# A nanobody against CbiX3

Target, CbiX3 from Candidatus Methanoplasma termitum: MKKGIMIIGHGSRYNYNKWVMEEQKKRLEGKGFRNVYIGFNETTYPLVEDVLEDMVKDGIDHVVAIPFFIACGLHIMRDIPEKLGMPHGANKASVKKKGKNIFIELW

Starting nanobody, numbered sequentially rather than by an antibody scheme: QVQLVESGGGLVQPRGSLRLSCAASGFTSGIIVISWYRQAPGKEREMVSTILVRSDISNYSDSVKGRFTISRDNAKNTVYLHMNSLKPEDTAVYYCNAIPGLSEPWGQGTQVTVSS

The two are predicted to dock like this:
Amino acid sequence: MKKGIMIIGHGSRYNYNKWVMEEQKKRLEGKGFRNVYIGFNETTYPLVEDVLEDMVKDGIDHVVAIPFFIACGLHIMRDIPEKLGMPHGANKASVKKKGKNIFIELW
Amino acid sequence: QVQLVESGGGLVQPRGSLRLSCAASGFTSGIIVISWYRQAPGKEREMVSTILVRSDISNYSDSVKGRFTISRDNAKNTVYLHMNSLKPEDTAVYYCNAIPGLSEPWGQGTQVTVSS
């Protein structure tokens, strides 16, 4: 299995949201994590559903999706599981994307 | 508002073992990553090991791979560093920190001394 991390930002709520997410990615990489991706729930690119496709193309089959709002105190939207193809209310699921089975953990 | 307290250090003989603890308190639900660092006298602080607190993904520096293991007990909000095959060059003050969280000021840490 090839594991990847998607950190999820709150699109366009704060002026520097994209900048903040890039800094968190750098901090994770500095701690030795590889395959770190940034996605956004809405309005700011790249969107989480597009990032998931990119991760699958890169051979990732185990995705740990982490909403950044935990660090900022912002709430994650209900629609993130649906955007990732997960059952409503699920925090772990195997889903099929681009003909491949992937395992998603949503924090 | 997250506080991290290191413990478990001590004096140990070469090839010995120790387990360090990093206990988290306060608003711990937002913690993503806990990392162990160490600093020997006259040297810069260096990363030792890091763990993703809600998944089984961890990293190690090359100098400790195969000898140290990081683990978590989420019920106790505690991350452990299991140190085996200790060498004199492992002598240092060990610190933990978190993402998100302040990297400074560092706490007092826990001293590990491997006798020669």

Every structure and binding outcome here comes from prediction, not measurement.

## CDR2 and the target's nonpolar patch

The variant with phenylalanine in place of the binder's Leu52 and tyrosine in place of its Glu104, modelled with the target, is seemingly a far weaker binder. Leu52 originally rests against target Ile5, Phe33 and Trp107, while Glu104 has no regular partner. The variant cannot be placed reliably, and the effects of its two substitutions cannot be separated. The starting sequence remains the working design.

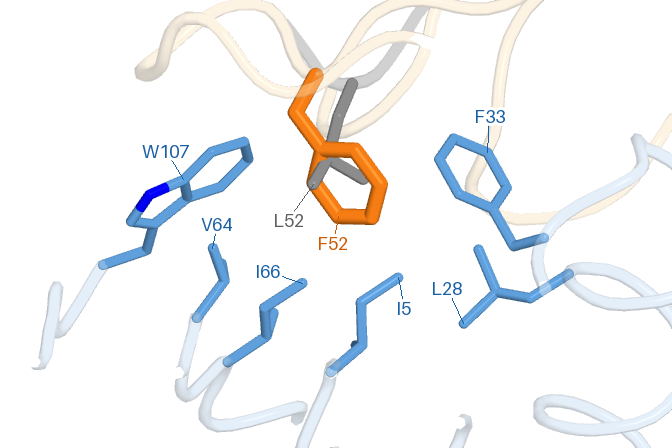
Phenylalanine (orange) in place of binder Leu52 (gray), with target residues including Ile5, Phe33 and Trp107 in blue. Here and below, any dashes link polar atoms that lie close in one sampled model; the text follows the consensus of the predictions, so the two can differ.

It seems from the model that methionine in place of Leu52 is of little consequence for binding. Methionine meets the same target residues, Ile5, Phe33 and Trp107, as suits a flexible nonpolar side chain of similar size. The working design keeps leucine.

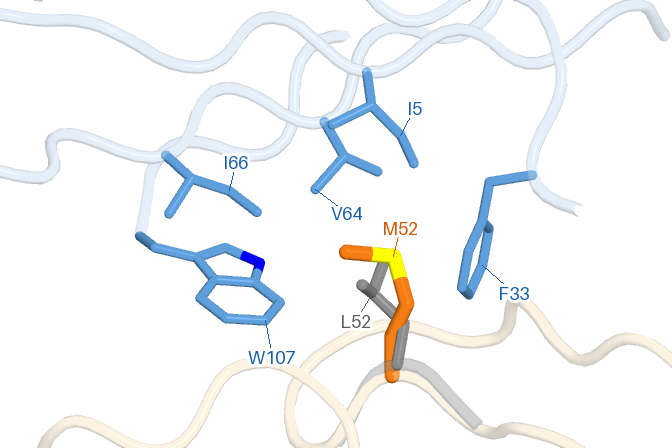
Methionine in place of binder Leu52, beside target Ile5, Phe33 and Trp107.

## CDR2 and CDR3 across the strands and helices

The binder receives valine in place of Ile57, methionine in place of Ile99 and tyrosine in place of Glu104, and the predicted outcome is an improvement. Met99 retains isoleucine's contacts with target Arg27 and Lys31 and adds Gln24 and Leu28, perhaps because its unbranched chain reaches further along the helix. Val57 keeps target Phe33 but leaves Lys3, Tyr104 has no consistent contact, and binder Asn97 loses its hydrogen bond to target Lys31. No substitution can be credited alone, and all three enter the working design.

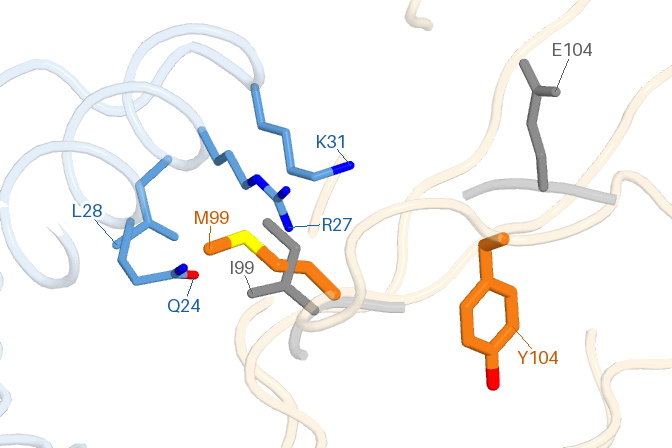
Methionine in place of binder Ile99 and tyrosine in place of Glu104, with target Gln24, Arg27, Leu28 and Lys31.

With proline in place of Ser58 and phenylalanine in place of Leu102, the binder is expected to lose affinity relative to the working design. Leu102 only grazes target Arg27, and Ser58 and both new residues lack steady contacts. The losses appear nearby in CDR2: Val53 leaves target Trp107, Val57 leaves target Phe33, and Asp56 loses its backbone hydrogen bond to target Lys3. Proline may be distorting the loop. Neither substitution is kept.

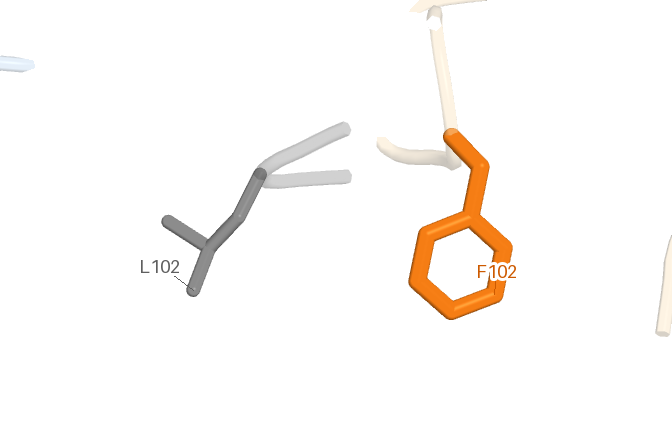
Phenylalanine in place of binder Leu102, with the old binder laid onto the new pose and no target residue near enough to draw.

Phenylalanine in place of Leu52, now alone, yields a binder predicted to grip the target far less firmly. Leucine sits among target Ile5, Phe33, Val64 and Trp107, whereas the variant has no dependable pose. The rigid ring may be hard to accommodate in this version of the binder, and leucine stays.

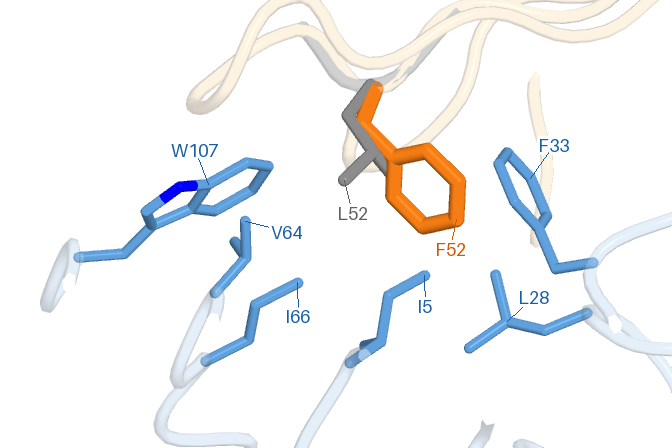
Phenylalanine in place of binder Leu52, laid onto the earlier pose with target Ile5, Phe33, Val64 and Trp107.

The variant with tyrosine in place of Pro100 in CDR3 is modelled as a stronger binder. Proline only brushes target Gln24, and tyrosine makes no lasting contact itself, but its neighbours shift. Asn97 regains its hydrogen bond to target Lys31, Leu102 reaches target Val20, and Met99 trades target Arg27 and Lys31 for Phe68. In CDR2, Leu52 leaves target Val64. Removing proline's backbone constraint plausibly lets CDR3 settle better. Tyr100 joins the working design.

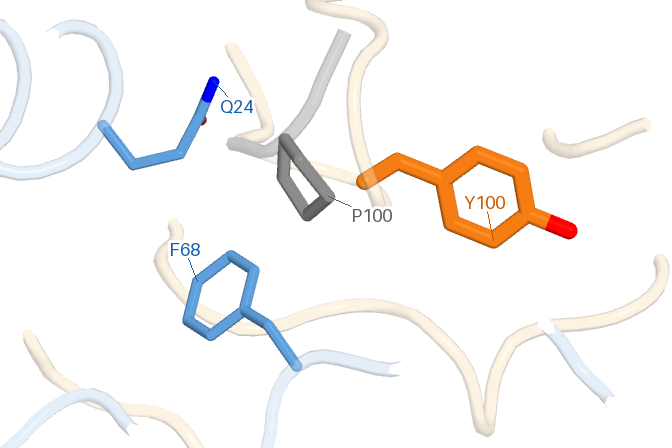
Tyrosine in place of binder Pro100, with target Gln24 and Phe68.

In the prediction, threonine in place of Leu52 with glycine in place of Ser55 seems highly unfavorable to binding. The shorter Thr52 holds target Phe33 and Trp107 but loses Ile5. Glycine gives up serine's hydrogen bonds to target Glu105 and Trp107 and its contact with Val64. Binder Val57 gains target Ile5, and Asp56 gains target Val64 but approaches the like charge of Glu105. Lost hydrogen bonds, thinner packing and repulsion could all contribute, and the pair is dropped.

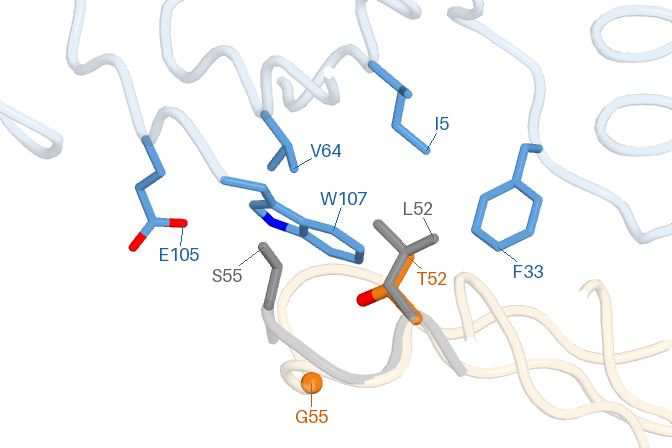
Threonine in place of binder Leu52 and glycine in place of Ser55, with target Ile5, Phe33, Glu105 and Trp107.

The binder takes phenylalanine in place of Leu52 and aspartate in place of Ser58, and computed binding improves. Phe52 keeps leucine's contacts with target Ile5, Phe33 and Trp107 and extends to Leu28 and Ile66, while Asp58 only skims Phe33. Binder Asn59 gains a hydrogen bond to the backbone of target Lys31 as Asn97 loses its bond to that residue. Met99 exchanges target Gln24 for Arg27, and binder Val33 leaves target Phe33.

The ring that fared badly before now covers more of the nonpolar patch. Tyr100, Asp58 or both may allow this, since they alone distinguish this variant from the one that tested phenylalanine by itself. Both new substitutions are carried forward.

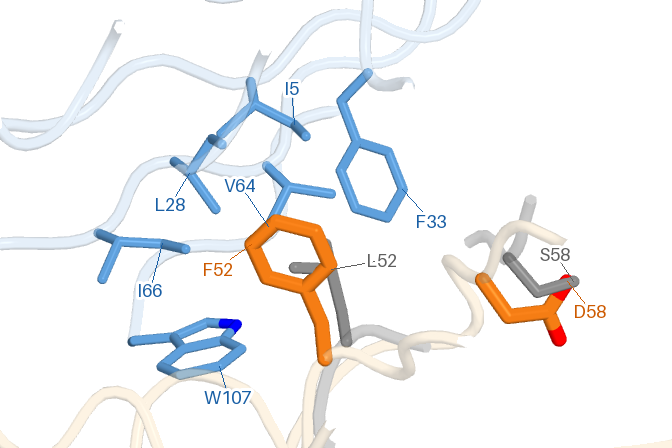
Phenylalanine in place of binder Leu52 and aspartate in place of Ser58, with target Ile5, Leu28, Phe33, Ile66 and Trp107.

## CDR1 and its neighbouring loops

With leucine in place of the binder's Phe27, predicted affinity is about level with the working design. Neither side chain engages the target steadily, which may explain the tolerance. Elsewhere, Asn59 gains a hydrogen bond to the backbone of target Gly32, and Leu102 leaves target Tyr16. Phe27 stays.

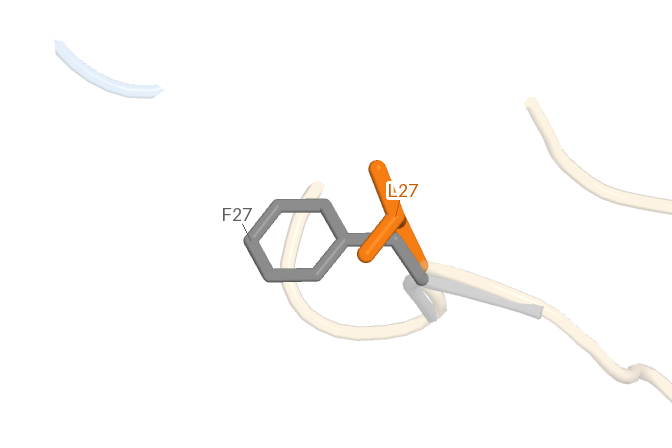
Leucine in place of binder Phe27, with the old binder laid onto the new pose and no target residue near enough to draw.

Serine in place of Gly30, lysine in place of Arg54 and phenylalanine in place of Met99 yield a binder with a much looser predicted grip. In the working design, Gly30 just reaches target Ala71, Arg54 lies against target Trp107, and Met99 fits among target Arg27, Leu28 and Phe68. A stiff ring may fit there less well than methionine, but the complex is too uncertain to assign a cause. None is adopted.

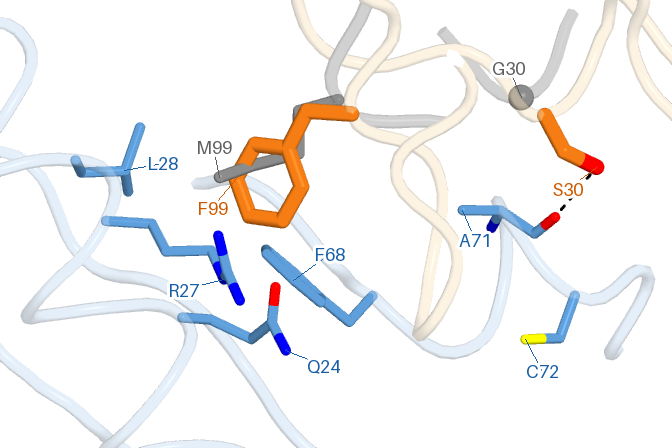
Phenylalanine in place of binder Met99 and serine in place of Gly30, with target Arg27, Leu28, Phe68 and Ala71.

The variant with valine in place of Ile32, proline in place of Asp58 and leucine in place of Gly101 is modelled as a far weaker binder. Beforehand, binder Ile32 contacts target Ile66, Phe68 and Trp107, Asp58 skims target Phe33, and Gly101 lightly touches target Gln24, Phe68 and Ala71. No trustworthy pose emerges, so lost packing, a constrained backbone and crowding are only possibilities. The working design is unchanged.

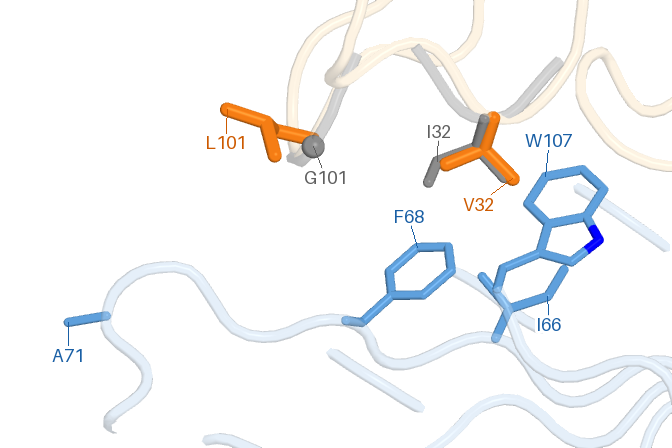
Valine in place of binder Ile32 and leucine in place of Gly101, with target Ile66, Phe68, Ala71 and Trp107.

It seems that histidine in place of Ser29, asparagine in place of Val57 and leucine in place of Met99 are together very unfavorable to predicted binding. His29 loses serine's faint contact with target Ile70. Polar Asn57 replaces valine's packing against target Ile5 and Phe33 with glancing contacts at Lys3, Ile5 and Val64. Leu99 keeps target Leu28 but not Arg27 or Phe68.

Binder Phe52 also leaves target Leu28, and Ser55 loses its hydrogen bonds, although Asn59 and Asn97 gain bonds to target Gly32 and Lys31, respectively. Those gains apparently cannot make up for the loosening of CDR2 and CDR3, and the variant is set aside.

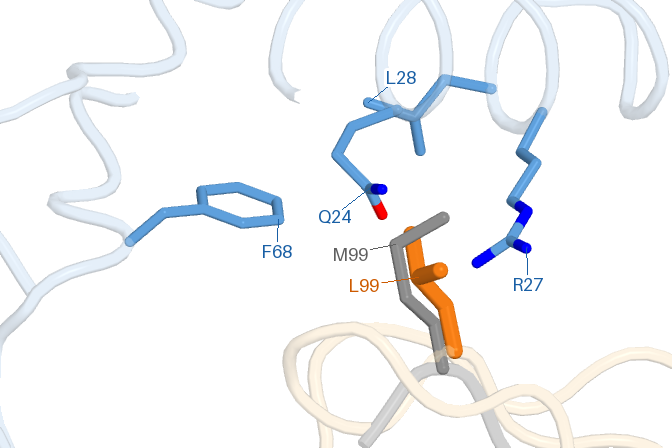
Leucine in place of binder Met99, with target Gln24, Arg27, Leu28 and Phe68.

The binder receives proline in place of Val33, lysine in place of Arg54 and tryptophan in place of Tyr104, and the computed outcome is a steep decline. In the working design, Val33 rests on target Lys31 and Arg54 on target Trp107. Tyr104 by now lies against target Arg27 and hydrogen-bonds to it and to Gln24. Tryptophan lacks tyrosine's hydroxyl and proline restricts the backbone, but without a credible pose the cause stays open. Nothing is carried forward.

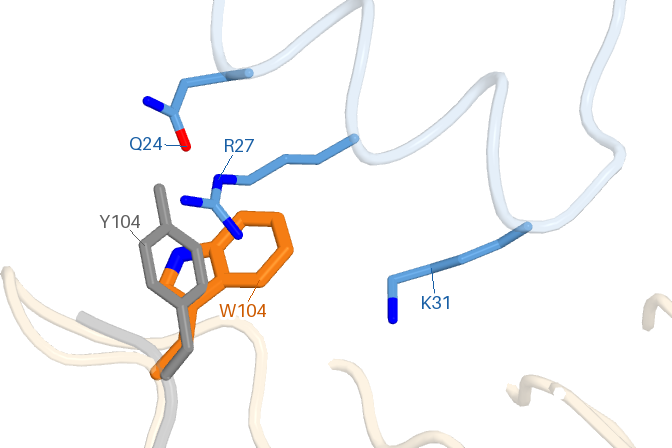
Tryptophan in place of binder Tyr104, laid onto the earlier pose with target Gln24, Arg27 and Lys31.

## Around target Trp107 and Lys31

With valine in place of Ser55, the binder is expected to show a large loss in affinity. Valine still touches target Val64, Glu105 and Trp107, but serine's hydrogen bonds to the latter two disappear. Binder Ile32 also leaves target Ile66 and Met99 leaves target Arg27, while Asn59 gains a bond to the backbone of target Gly32. This lone substitution suggests that nonpolar contact cannot replace the hydroxyl here. Serine is retained.

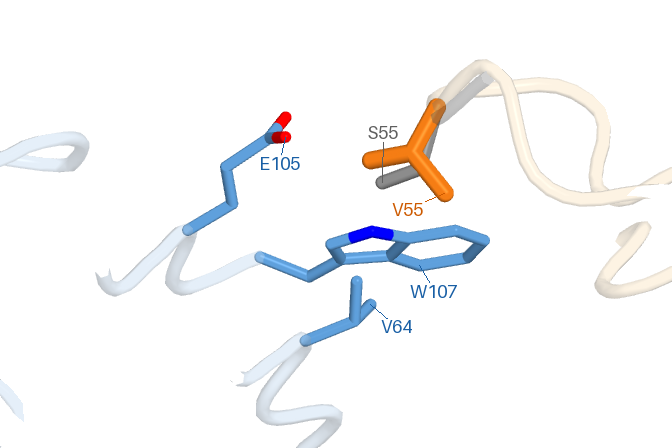
Valine in place of binder Ser55, with target Val64, Glu105 and Trp107.

Methionine in place of Ile32, lysine in place of Thr50 and isoleucine in place of Val53 yield a binder predicted to hold the target far less firmly. Binder Ile32 and Val53 normally both meet target Trp107, and Thr50 lies against target Lys31 and Phe33. A new positive charge beside Lys31 could be repelled, though the model finds no convincing arrangement to show this. All three are discarded.

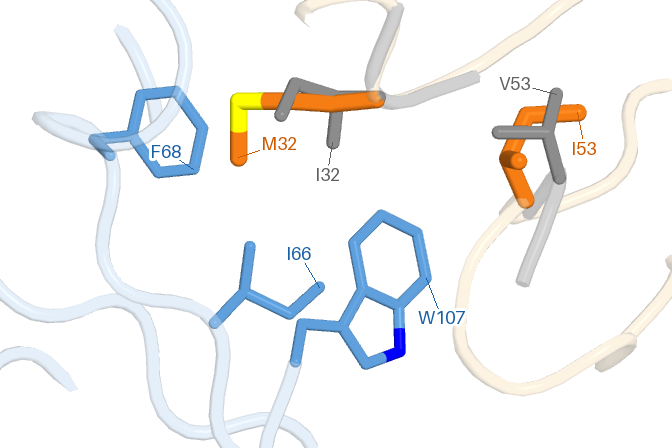
Methionine in place of binder Ile32 and isoleucine in place of Val53, laid onto the earlier pose with target Ile66, Phe68 and Trp107.

The variant with valine in place of Phe52, glutamate in place of Met99 and glutamine in place of Tyr104 is, as modelled, a much weaker binder. It shrinks the side chain spanning the nonpolar patch, puts a charge where methionine meets target Leu28 and Phe68, and removes the ring beside target Arg27. Any of these could matter, and its placement is unresolved. The working design stands.

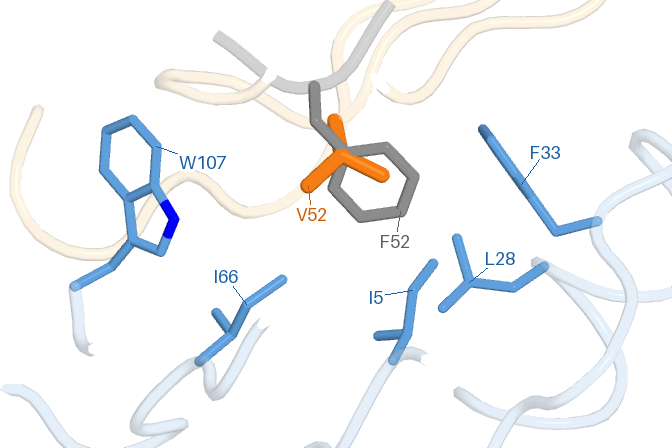
Valine in place of binder Phe52, with target Ile5, Leu28, Phe33, Ile66 and Trp107.

## The whole interface

The best design carries Phe52, Val57, Asp58, Met99, Tyr100 and Tyr104. It is predicted to bind far better than the start, with a confidently modelled interface.

Its sequence: QVQLVESGGGLVQPRGSLRLSCAASGFTSGIIVISWYRQAPGKEREMVSTIFVRSDVDNYSDSVKGRFTISRDNAKNTVYLHMNSLKPEDTAVYYCNAMYGLSYPWGQGTQVTVSS

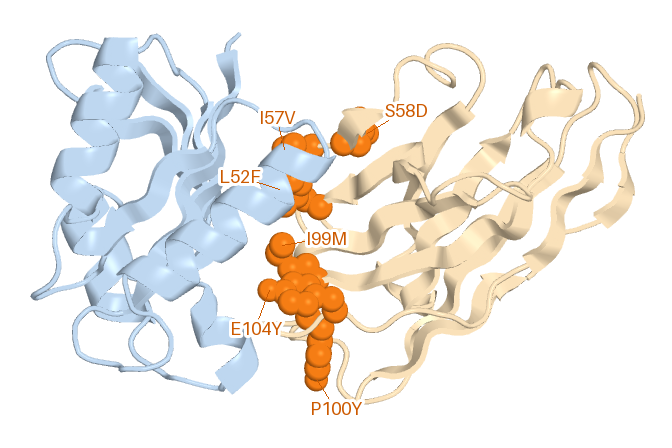
The final complex, with the target pale blue, the binder pale orange and the side chains that differ from the start as orange spheres.

The predictions favor nonpolar cover for target Ile5, Leu28, Phe33, Ile66, Phe68 and Trp107, supplied by binder Ile32, Phe52, Val53, Val57 and a flexible Met99. Position 52 depends on context: leucine and methionine serve about equally at the start, while phenylalanine is favored only in a background containing Tyr100 and Asp58.

They also favor specific polar partners. Binder position 55 calls for a small hydrogen-bonding side chain facing target Glu105 and Trp107. Binder Ser35, Tyr37 and Asn59 bond to target Lys31, and Tyr104 to target Gln24 and Arg27. At binder position 100, tyrosine is preferred to proline, apparently through its effect on the loop.

The clearest thing to avoid is removing the hydroxyl of binder Ser55. Short side chains at binder position 52, proline at 33 or 58, lysine at 50 or 54, asparagine at 57 and replacements for Met99 also accompany weaker predicted binding, though each is tested only alongside other substitutions.